# Design review of a minibinder against an Aspergillus glyoxalase family protein

The site on this Aspergillus glyoxalase family protein posed a mixed chemical problem. It presented a beta strand with backbone groups available for hydrogen bonding, set among hydrophobic, aromatic and charged side chains. A binder had to cover the nonpolar surface while compensating any polar groups it took out of water.

Target sequence: MSLSNIAHISISAPREQFDSVVGWYKAALAPFKYRELRRIPKAVGLGSELPDLWVVQDDVPTQQRLHFALMAPDHATVDAFYQAAIAAGGIDSGPPEIHPQYDENSYSAFVLDPLGNYIEAVRHLSHY

Starting minibinder of 89 residues: DDDDDAEFEKILENPEVVELKPPDGKGTVPFDPSNGVAAINESPDADPEEFRRYIRRLVAFLERNLDRFGKFAPFVRSFIAFLKRYLAQ

This is the structural model for those sequences.
Amino acid sequence: MSLSNIAHISISAPREQFDSVVGWYKAALAPFKYRELRRIPKAVGLGSELPDLWVVQDDVPTQQRLHFALMAPDHATVDAFYQAAIAAGGIDSGPPEIHPQYDENSYSAFVLDPLGNYIEAVRHLSHY
Amino acid sequence: DDDDDAEFEKILENPEVVELKPPDGKGTVPFDPSNGVAAINESPDADPEEFRRYIRRLVAFLERNLDRFGKFAPFVRSFIAFLKRYLAQ
């Protein structure tokens, strides 16, 4: 699989958590139309059109420190992400709202994945 | 070296897909305005203070040059906000 732009995100999961982490991302990112697009030994590619998020089985324990944000087309997608991610077992790190301490023009929600990575959905308030 | 903004200037020249790397290579910071994805992938063996210093330099560069991004300014503003959220952790 060629990722011509190299702008992809890789999540390293231990063998014993690999399947549950894949399941979490499928549930949490379903509001963004993310689905499993590719599967190879020890890795699953998720995305809406191209596999731009990979969950990779890691045989050596690692402490990945990943923070990524997905741009939502509307508030409802941010809300749906938050609800789905929490329902799937993610940890609440910021309910959907404007967070003026960071950005007064963004509606966002934050959840930790099962591995402790920081996942954000954000809608930019392009109009007043 | 660490004070060199030359790599960041690539964003101004062609603000399409840019994969930024700190000088020690211990992580990646992809920016892709066409896909609406922003990420920080800090390597497990990165020095956290060095990595955060790199991110602060990037923020300073982007803020200083925000008016030079033209039609990409909204995406750059959102990227700055994302980086600041990371730094606030």
């Amino acid at each position: 699989m060629s990722l011509s732009n190299i702008a992809h995100i890789s999540i390293s999961a231990p063998r014993e958590q690999f399947d549950s982490v894949v399941g979490w991302y499928k549930a949490a990112l379903a509001p963004f139309k993310y689905r499993e697009l590719r599967r190879i030994p020890k890795a699953v590619g998720l995305g809406s059109e191209l596999p731009d998020l990979w969950v990779v089985q890691d045989d050596v324990p690692t402490q990945q420190r990943l923070h990524f944000a997905l741009m939502a087309p509307d508030h409802a997608t941010v809300d749906a992400f938050y609800q789905a991610a929490i329902a799937a077992g993610g940890i609440d790190s910021g309910p959907p709202e404007i967070h003026p301490q960071y950005d007064e023009n963004s509606y966002s929600a934050f959840v930790l994945d099962p591995l402790g990575n920081y996942i954000e959905a954000v809608r930019h308030l392009s109009h007043y | 070296d660490d004070d060199d903004d030359a790599e960041f200037e690539k964003i101004l020249e062609n603000p399409e897909v840019v994969e930024l790397k700190p000088p020690d290579g211990k992580g990646t910071v992809p920016f892709d305005p066409s896909n609406g994805v922003a990420a920080i992938n800090e390597s497990p063996d990165a020095d956290p203070e060095e990595f955060r210093r790199y991110i602060r330099r990037l923020v300073a560069f982007l803020e200083r040059n925000l008016d030079r991004f033209g039609k990409f300014a909204p995406f750059v503003r959102s990227f700055i906000a994302f980086l600041k959220r990371y730094l606030a952790q």

In the starting model, the binder's third strand paired with the target backbone from R65 to M71, and its third helix lay against target residues including H67, Y102, E120 and H124. All structures and binding outcomes described here came from computation, and none was measured. Each mutant was made from the current lead, meaning the best design up to that point, and compared with it.

1. The edit Q89Y changed the binder's last residue, whose glutamine hydrogen-bonded to target H67 and rested against target Y118. Predicted affinity fell, and the starting design remained the current lead. The mutant could not be placed reliably on the target, so its contacts were unknown. A rigid aromatic ring may have fitted this spot less well than a slender, flexible amide.

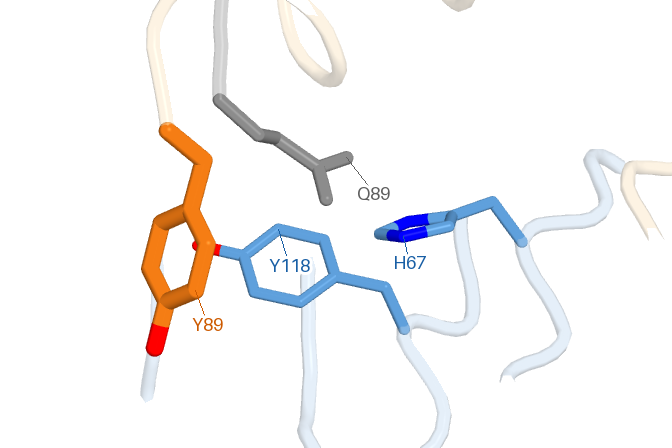
Binder edit Q89Y near target H67 and Y118, with the old side chain in gray, the new one in orange and target residues in blue. The close-ups each come from a single predicted structure, whose polar contacts are dashed; the text follows the consensus of the predictions, so the two can differ.

2. E42K reversed a charge on the binder's third strand, where the glutamate met target R65 through a backbone hydrogen bond, packing and a salt bridge. The modelled interaction got much weaker, and the edit was dropped. No dependable binding geometry emerged. The likely cause was that lysine turned attraction to the arginine into repulsion.

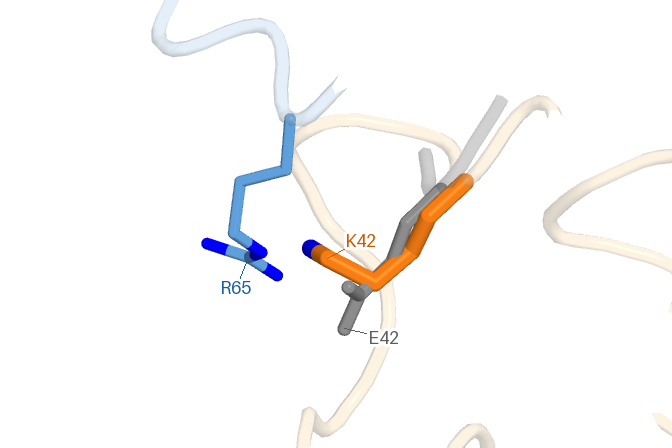
E42K overlaid on the current lead's pose, beside target R65.

3. E42D shortened the same binder glutamate, the salt-bridge partner of target R65, by one methylene. This mutant underperformed in silico and was set aside. Its position on the target was uncertain. The loss was milder than with lysine, suggesting that negative charge helped but that the reach of glutamate mattered too.

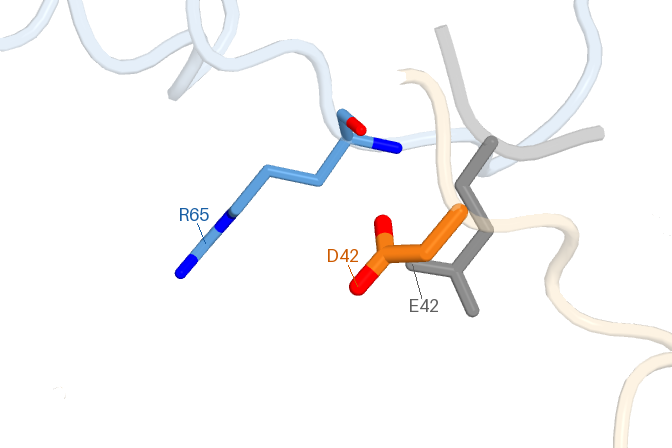
The binder's E42D edit with target R65.

4. On the binder's third helix, R85L replaced an arginine that lay against target Y102, F110 and E120 and formed a salt bridge with the last of these. The mutant was inferior by the score, so arginine stayed. The model gave no trustworthy arrangement for the complex. Leucine presumably lacked both the charge to pair with E120 and the length to span the aromatic rings.

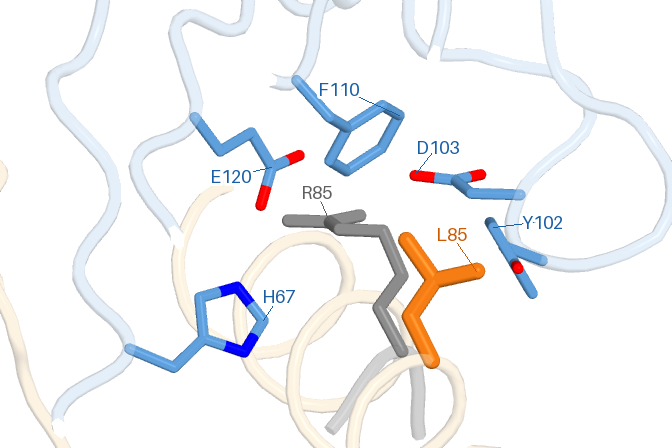
R85L superimposed on the current lead's pose, among target H67, Y102, D103, F110 and E120.

5. N41A trimmed a binder strand residue that hydrogen-bonded to target Q64 and contacted target L66. Predicted affinity fell sharply, and the current lead was unchanged. New contacts could not be assigned with confidence. A methyl group offers no hydrogen bond and little surface, so the loss of either role, or both, could have been responsible.

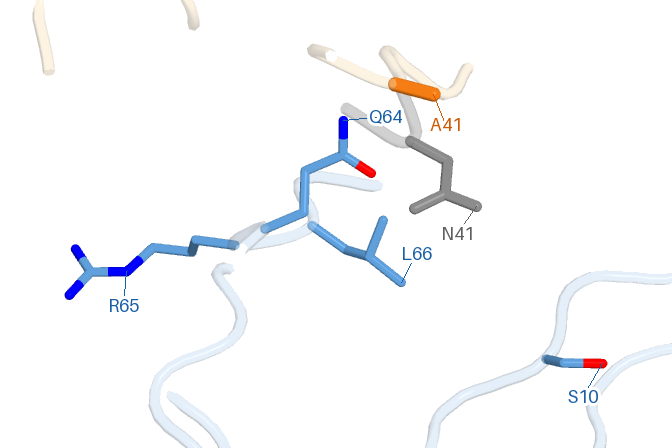
N41A in the binder, with target S10, Q64, R65 and L66.

6. I40H put an imidazole in the binder's third strand, where isoleucine made a backbone hydrogen bond with target H67. The edit was predicted to destabilize the complex greatly and was discarded. No clear binding mode was found, and the old contact did not explain the loss, since histidine has the same backbone groups. Isoleucine, which favors strands, may have helped hold this segment in shape.

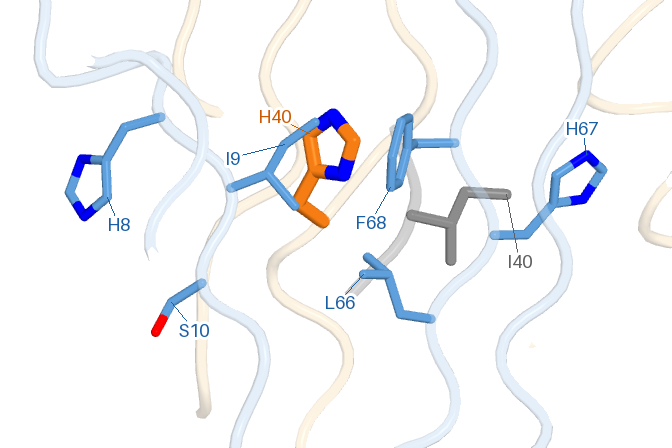
I40H laid over the current lead's pose, near target I9, L66, H67 and F68.

7. A39T added a hydroxyl and a methyl to a binder strand alanine that nestled against target I9 and F68. The mutant underperformed badly in silico, and alanine was retained. Its placement was unresolved. A plausible reading was that this hydrophobic spot had too little room for a branched side chain, or no partner for a hydroxyl.

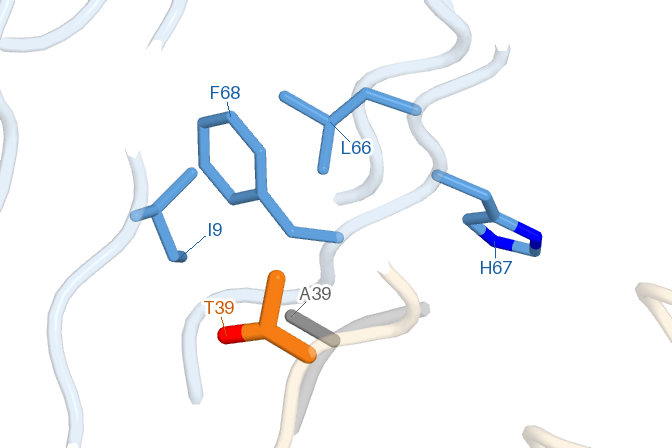
A39T overlaid on the current lead's pose, with target I9, L66, H67 and F68.

8. A81L enlarged a residue of the binder's third helix that only grazed target D103. The modelled interaction became far weaker, so the edit was not kept. There was no reliable complex to inspect, and the faint original contact said little about why. Leucine may have crowded the helix against the target or pushed nonpolar bulk toward the aspartate.

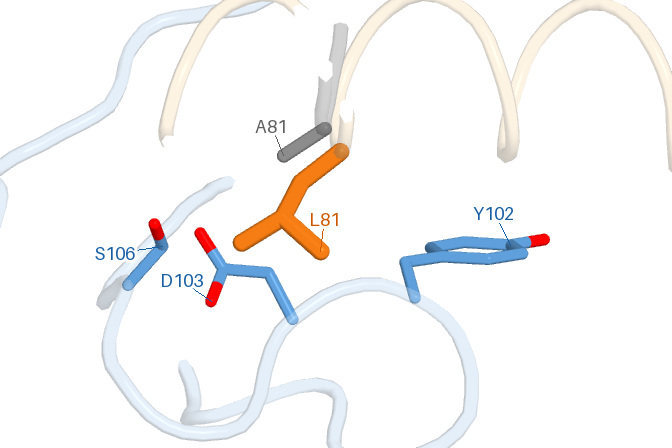
A81L superimposed on the current lead's pose, near target Y102, D103 and S106.

9. A38M lengthened a binder strand residue whose backbone hydrogen-bonded to target A69. Predicted affinity rose, and this mutant became the current lead. The methionine preserved the backbone bond and added packing against target M71. Its flexible side chain probably covered nonpolar surface beyond the reach of alanine without disturbing the strand pairing.

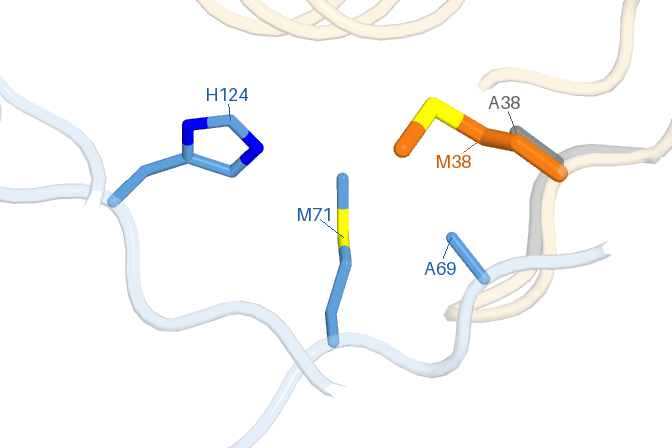
The binder's A38M edit with target A69, M71 and H124.

10. F82I exchanged a ring for a beta-branched side chain on the binder's third helix, where phenylalanine sat against target H67, F68 and A69. By the score, the mutant was far inferior, and it was dropped. The model did not settle on a bound arrangement. Isoleucine probably could not reproduce the ring's broad contact, and branching next to the backbone may have suited the helix poorly.

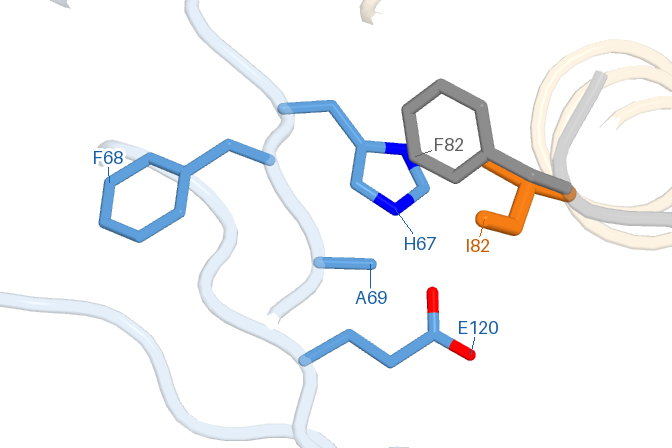
F82I laid over the current lead's pose, with target H67, F68, A69 and E120.

11. F82L substituted leucine for the same binder ring over target H67, F68 and A69. The modelled interaction got weaker, and phenylalanine stayed. Leucine made only glancing contact with target H67, A69 and E120, which suggested that it underfilled the space. Its better fit to a helix might explain why it cost less than isoleucine.

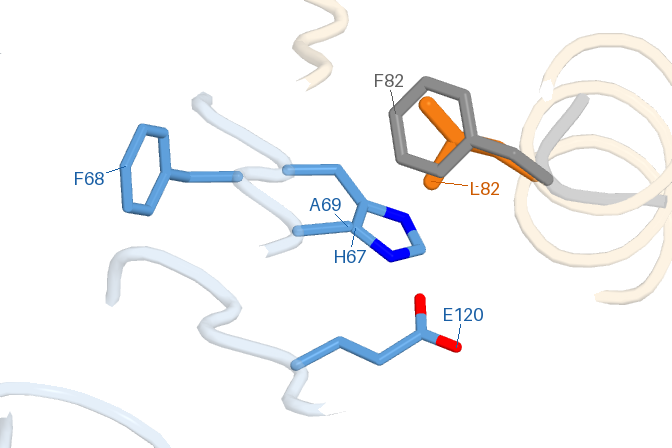
F82L in the binder, facing target H67, F68, A69 and E120.

12. G36Y introduced a large side chain near the start of the binder's third strand, where glycine formed a backbone hydrogen bond with target M71. Predicted affinity fell steeply, and the edit was rejected. The mutant's contacts could not be established. The position may have needed a backbone conformation that is easy for glycine, or simply had no room for a ring.

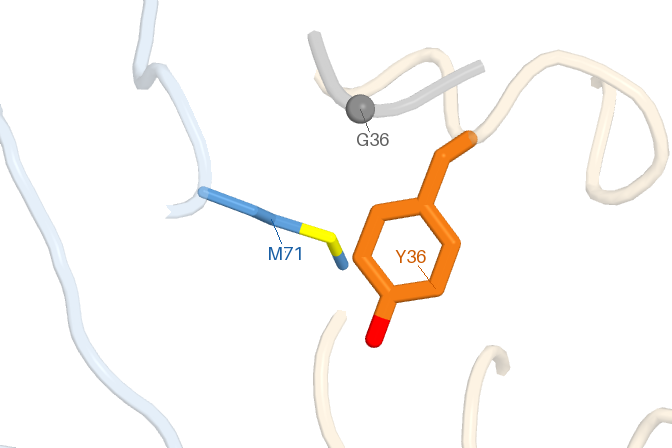
G36Y overlaid on the current lead's pose, next to target M71.

13. N35R placed a positive charge in the binder loop before that strand, where asparagine only brushed target D52 and M71. The mutant outperformed the current lead in silico and replaced it, carrying both A38M and N35R. Arginine lay against target D52, forming a salt bridge with its side chain and a hydrogen bond with its backbone. Further along, binder E42 regained its salt bridge with target R65, and the backbones of binder S43 and P44 gained hydrogen bonds to that arginine. The new charge pair was the likeliest cause, though these distant adjustments may have contributed.

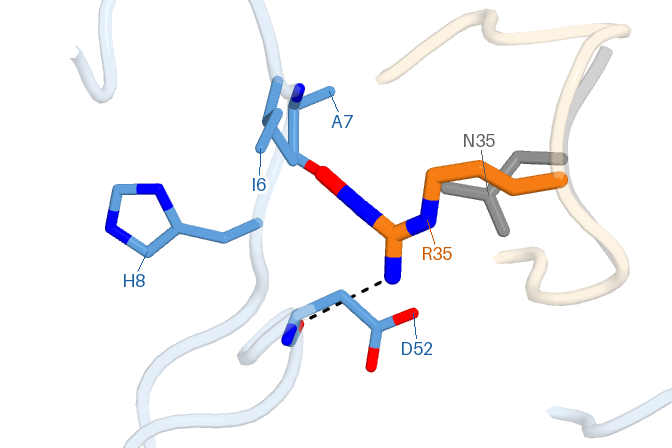
The binder's N35R edit with target I6, A7, H8 and D52.

14. Q89V altered the binder's terminal glutamine, which in the current lead contacted target Y118 but lacked its earlier hydrogen bond to target H67. The edit was predicted to destabilize the complex and was not carried forward. Valine still touched Y118, so the contacts did not account for the result. Together with Q89Y, it hinted that this chain end preferred a flexible, polar side chain.

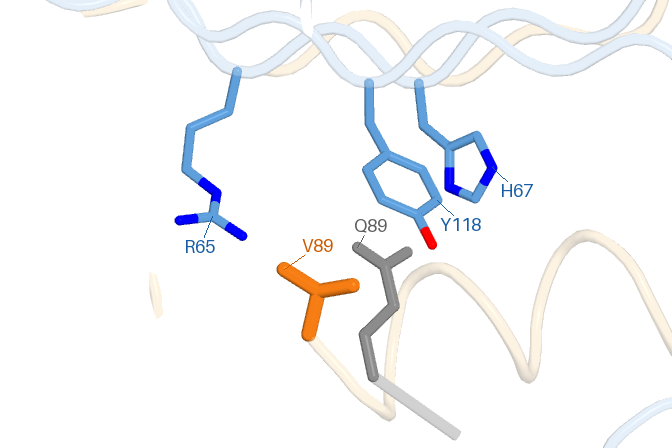
Q89V in the binder, near target R65, H67 and Y118.

15. F82Y added a hydroxyl to the binder's helix phenylalanine, which now rested on target H67 and A69. Predicted affinity fell, leaving the current lead in place. Tyrosine kept both contacts and hydrogen-bonded to the backbone of H67, while binder M38 gained contact with target A69. These additions did not explain the loss, but the cost of stripping water from the hydroxyl may have exceeded what its bond returned.

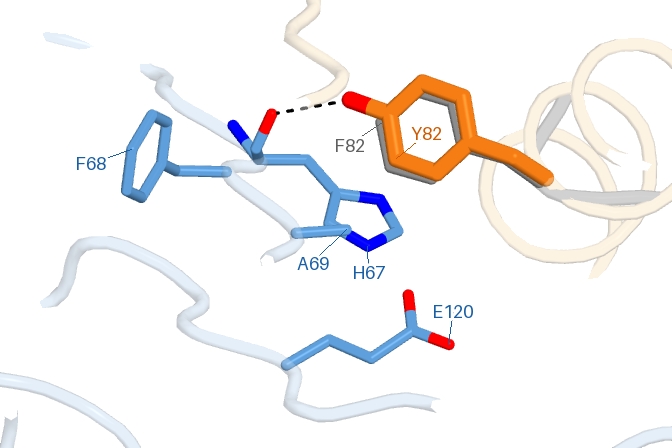
The binder's F82Y edit beside target H67, F68, A69 and E120.

16. M38P put proline in the binder's third strand, where methionine bonded to the backbone of target A69 and leaned on target M71. The modelled interaction weakened severely, and methionine was retained. No credible placement was obtained. Unlike alanine and methionine, proline has no backbone amide hydrogen and tightly restricts the chain, so it probably disrupted the strand pairing.

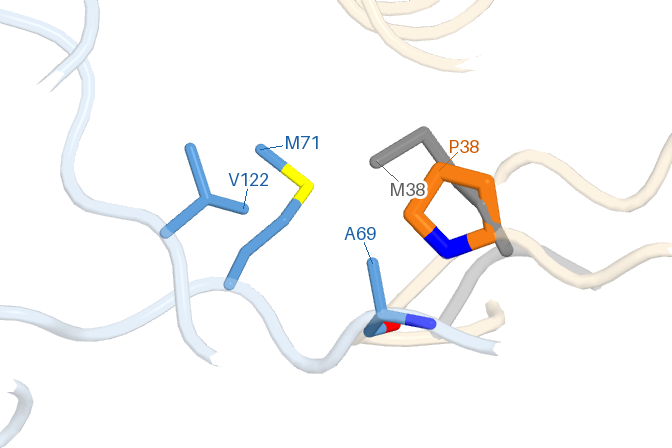
M38P superimposed on the current lead's pose, with target A69, M71 and V122.

17. V37M gave a longer, unbranched side chain to a binder strand position that touched target I9, F68 and L70. The mutant was superior by the score and became the current lead. Methionine kept those contacts and also reached target D52. Elsewhere, binder P30 gained contact with target I9 and binder S78 with target M71, while binder S43 lost its backbone hydrogen bond to target R65 and binder P44 its contact with target Q63. Fuller coverage of the hydrophobic patch, perhaps with a small shift of the binder, was the likely reason for the gain.

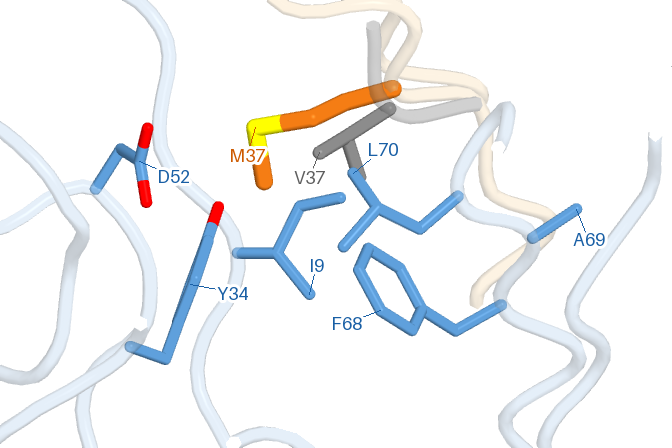
V37M in the binder, among target I9, Y34, D52, F68, A69 and L70.

The best design overall combined N35R, V37M and A38M. Its predicted affinity was far above that of the starting design, and its interface was modelled with confidence.

Final sequence: DDDDDAEFEKILENPEVVELKPPDGKGTVPFDPSRGMMAINESPDADPEEFRRYIRRLVAFLERNLDRFGKFAPFVRSFIAFLKRYLAQ

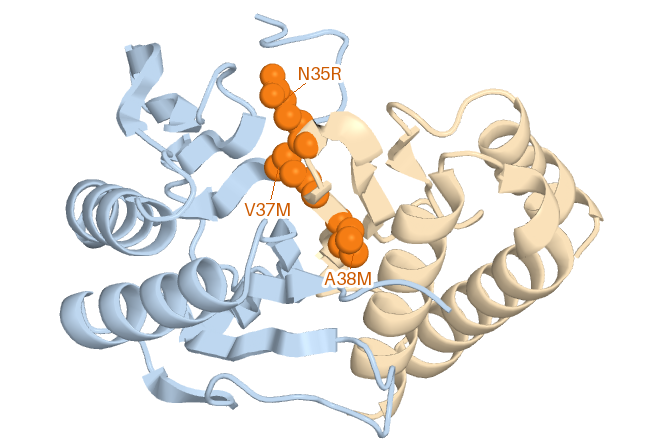
The whole final complex, with the target in pale blue, the binder in pale orange and the side chains changed by N35R, V37M and A38M as orange spheres.

The predictions favored a binder that paired a strand with the target's, through backbone hydrogen bonds from binder positions 36, 38, 40 and 42 to target M71, A69, H67 and R65, respectively. All the retained edits lay at one end of that strand. There, the models preferred arginine at binder position 35 for target D52, methionine at 37 for target I9, F68 and L70, and methionine at 38 for target M71. Elsewhere on the strand they favored glycine at 36, a small alanine at 39, isoleucine at 40, an asparagine amide at 41 for target Q64, and a full-length glutamate at 42 for target R65.

On the binder's helix, the predictions favored phenylalanine at 82 over target H67 and A69, and arginine at 85 against target Y102, F110 and E120, followed by glutamine at the terminal position 89. They argued against added bulk at 36, 39 or 81, proline at 38, histidine at 40, alanine at 41, an aliphatic or hydroxylated side chain at 82, and disturbing the charge pairs at 42 and 85. These preferences rested on few substitutions per position, and many of the weaker mutants gave no reliable structure, so their explanations remained tentative.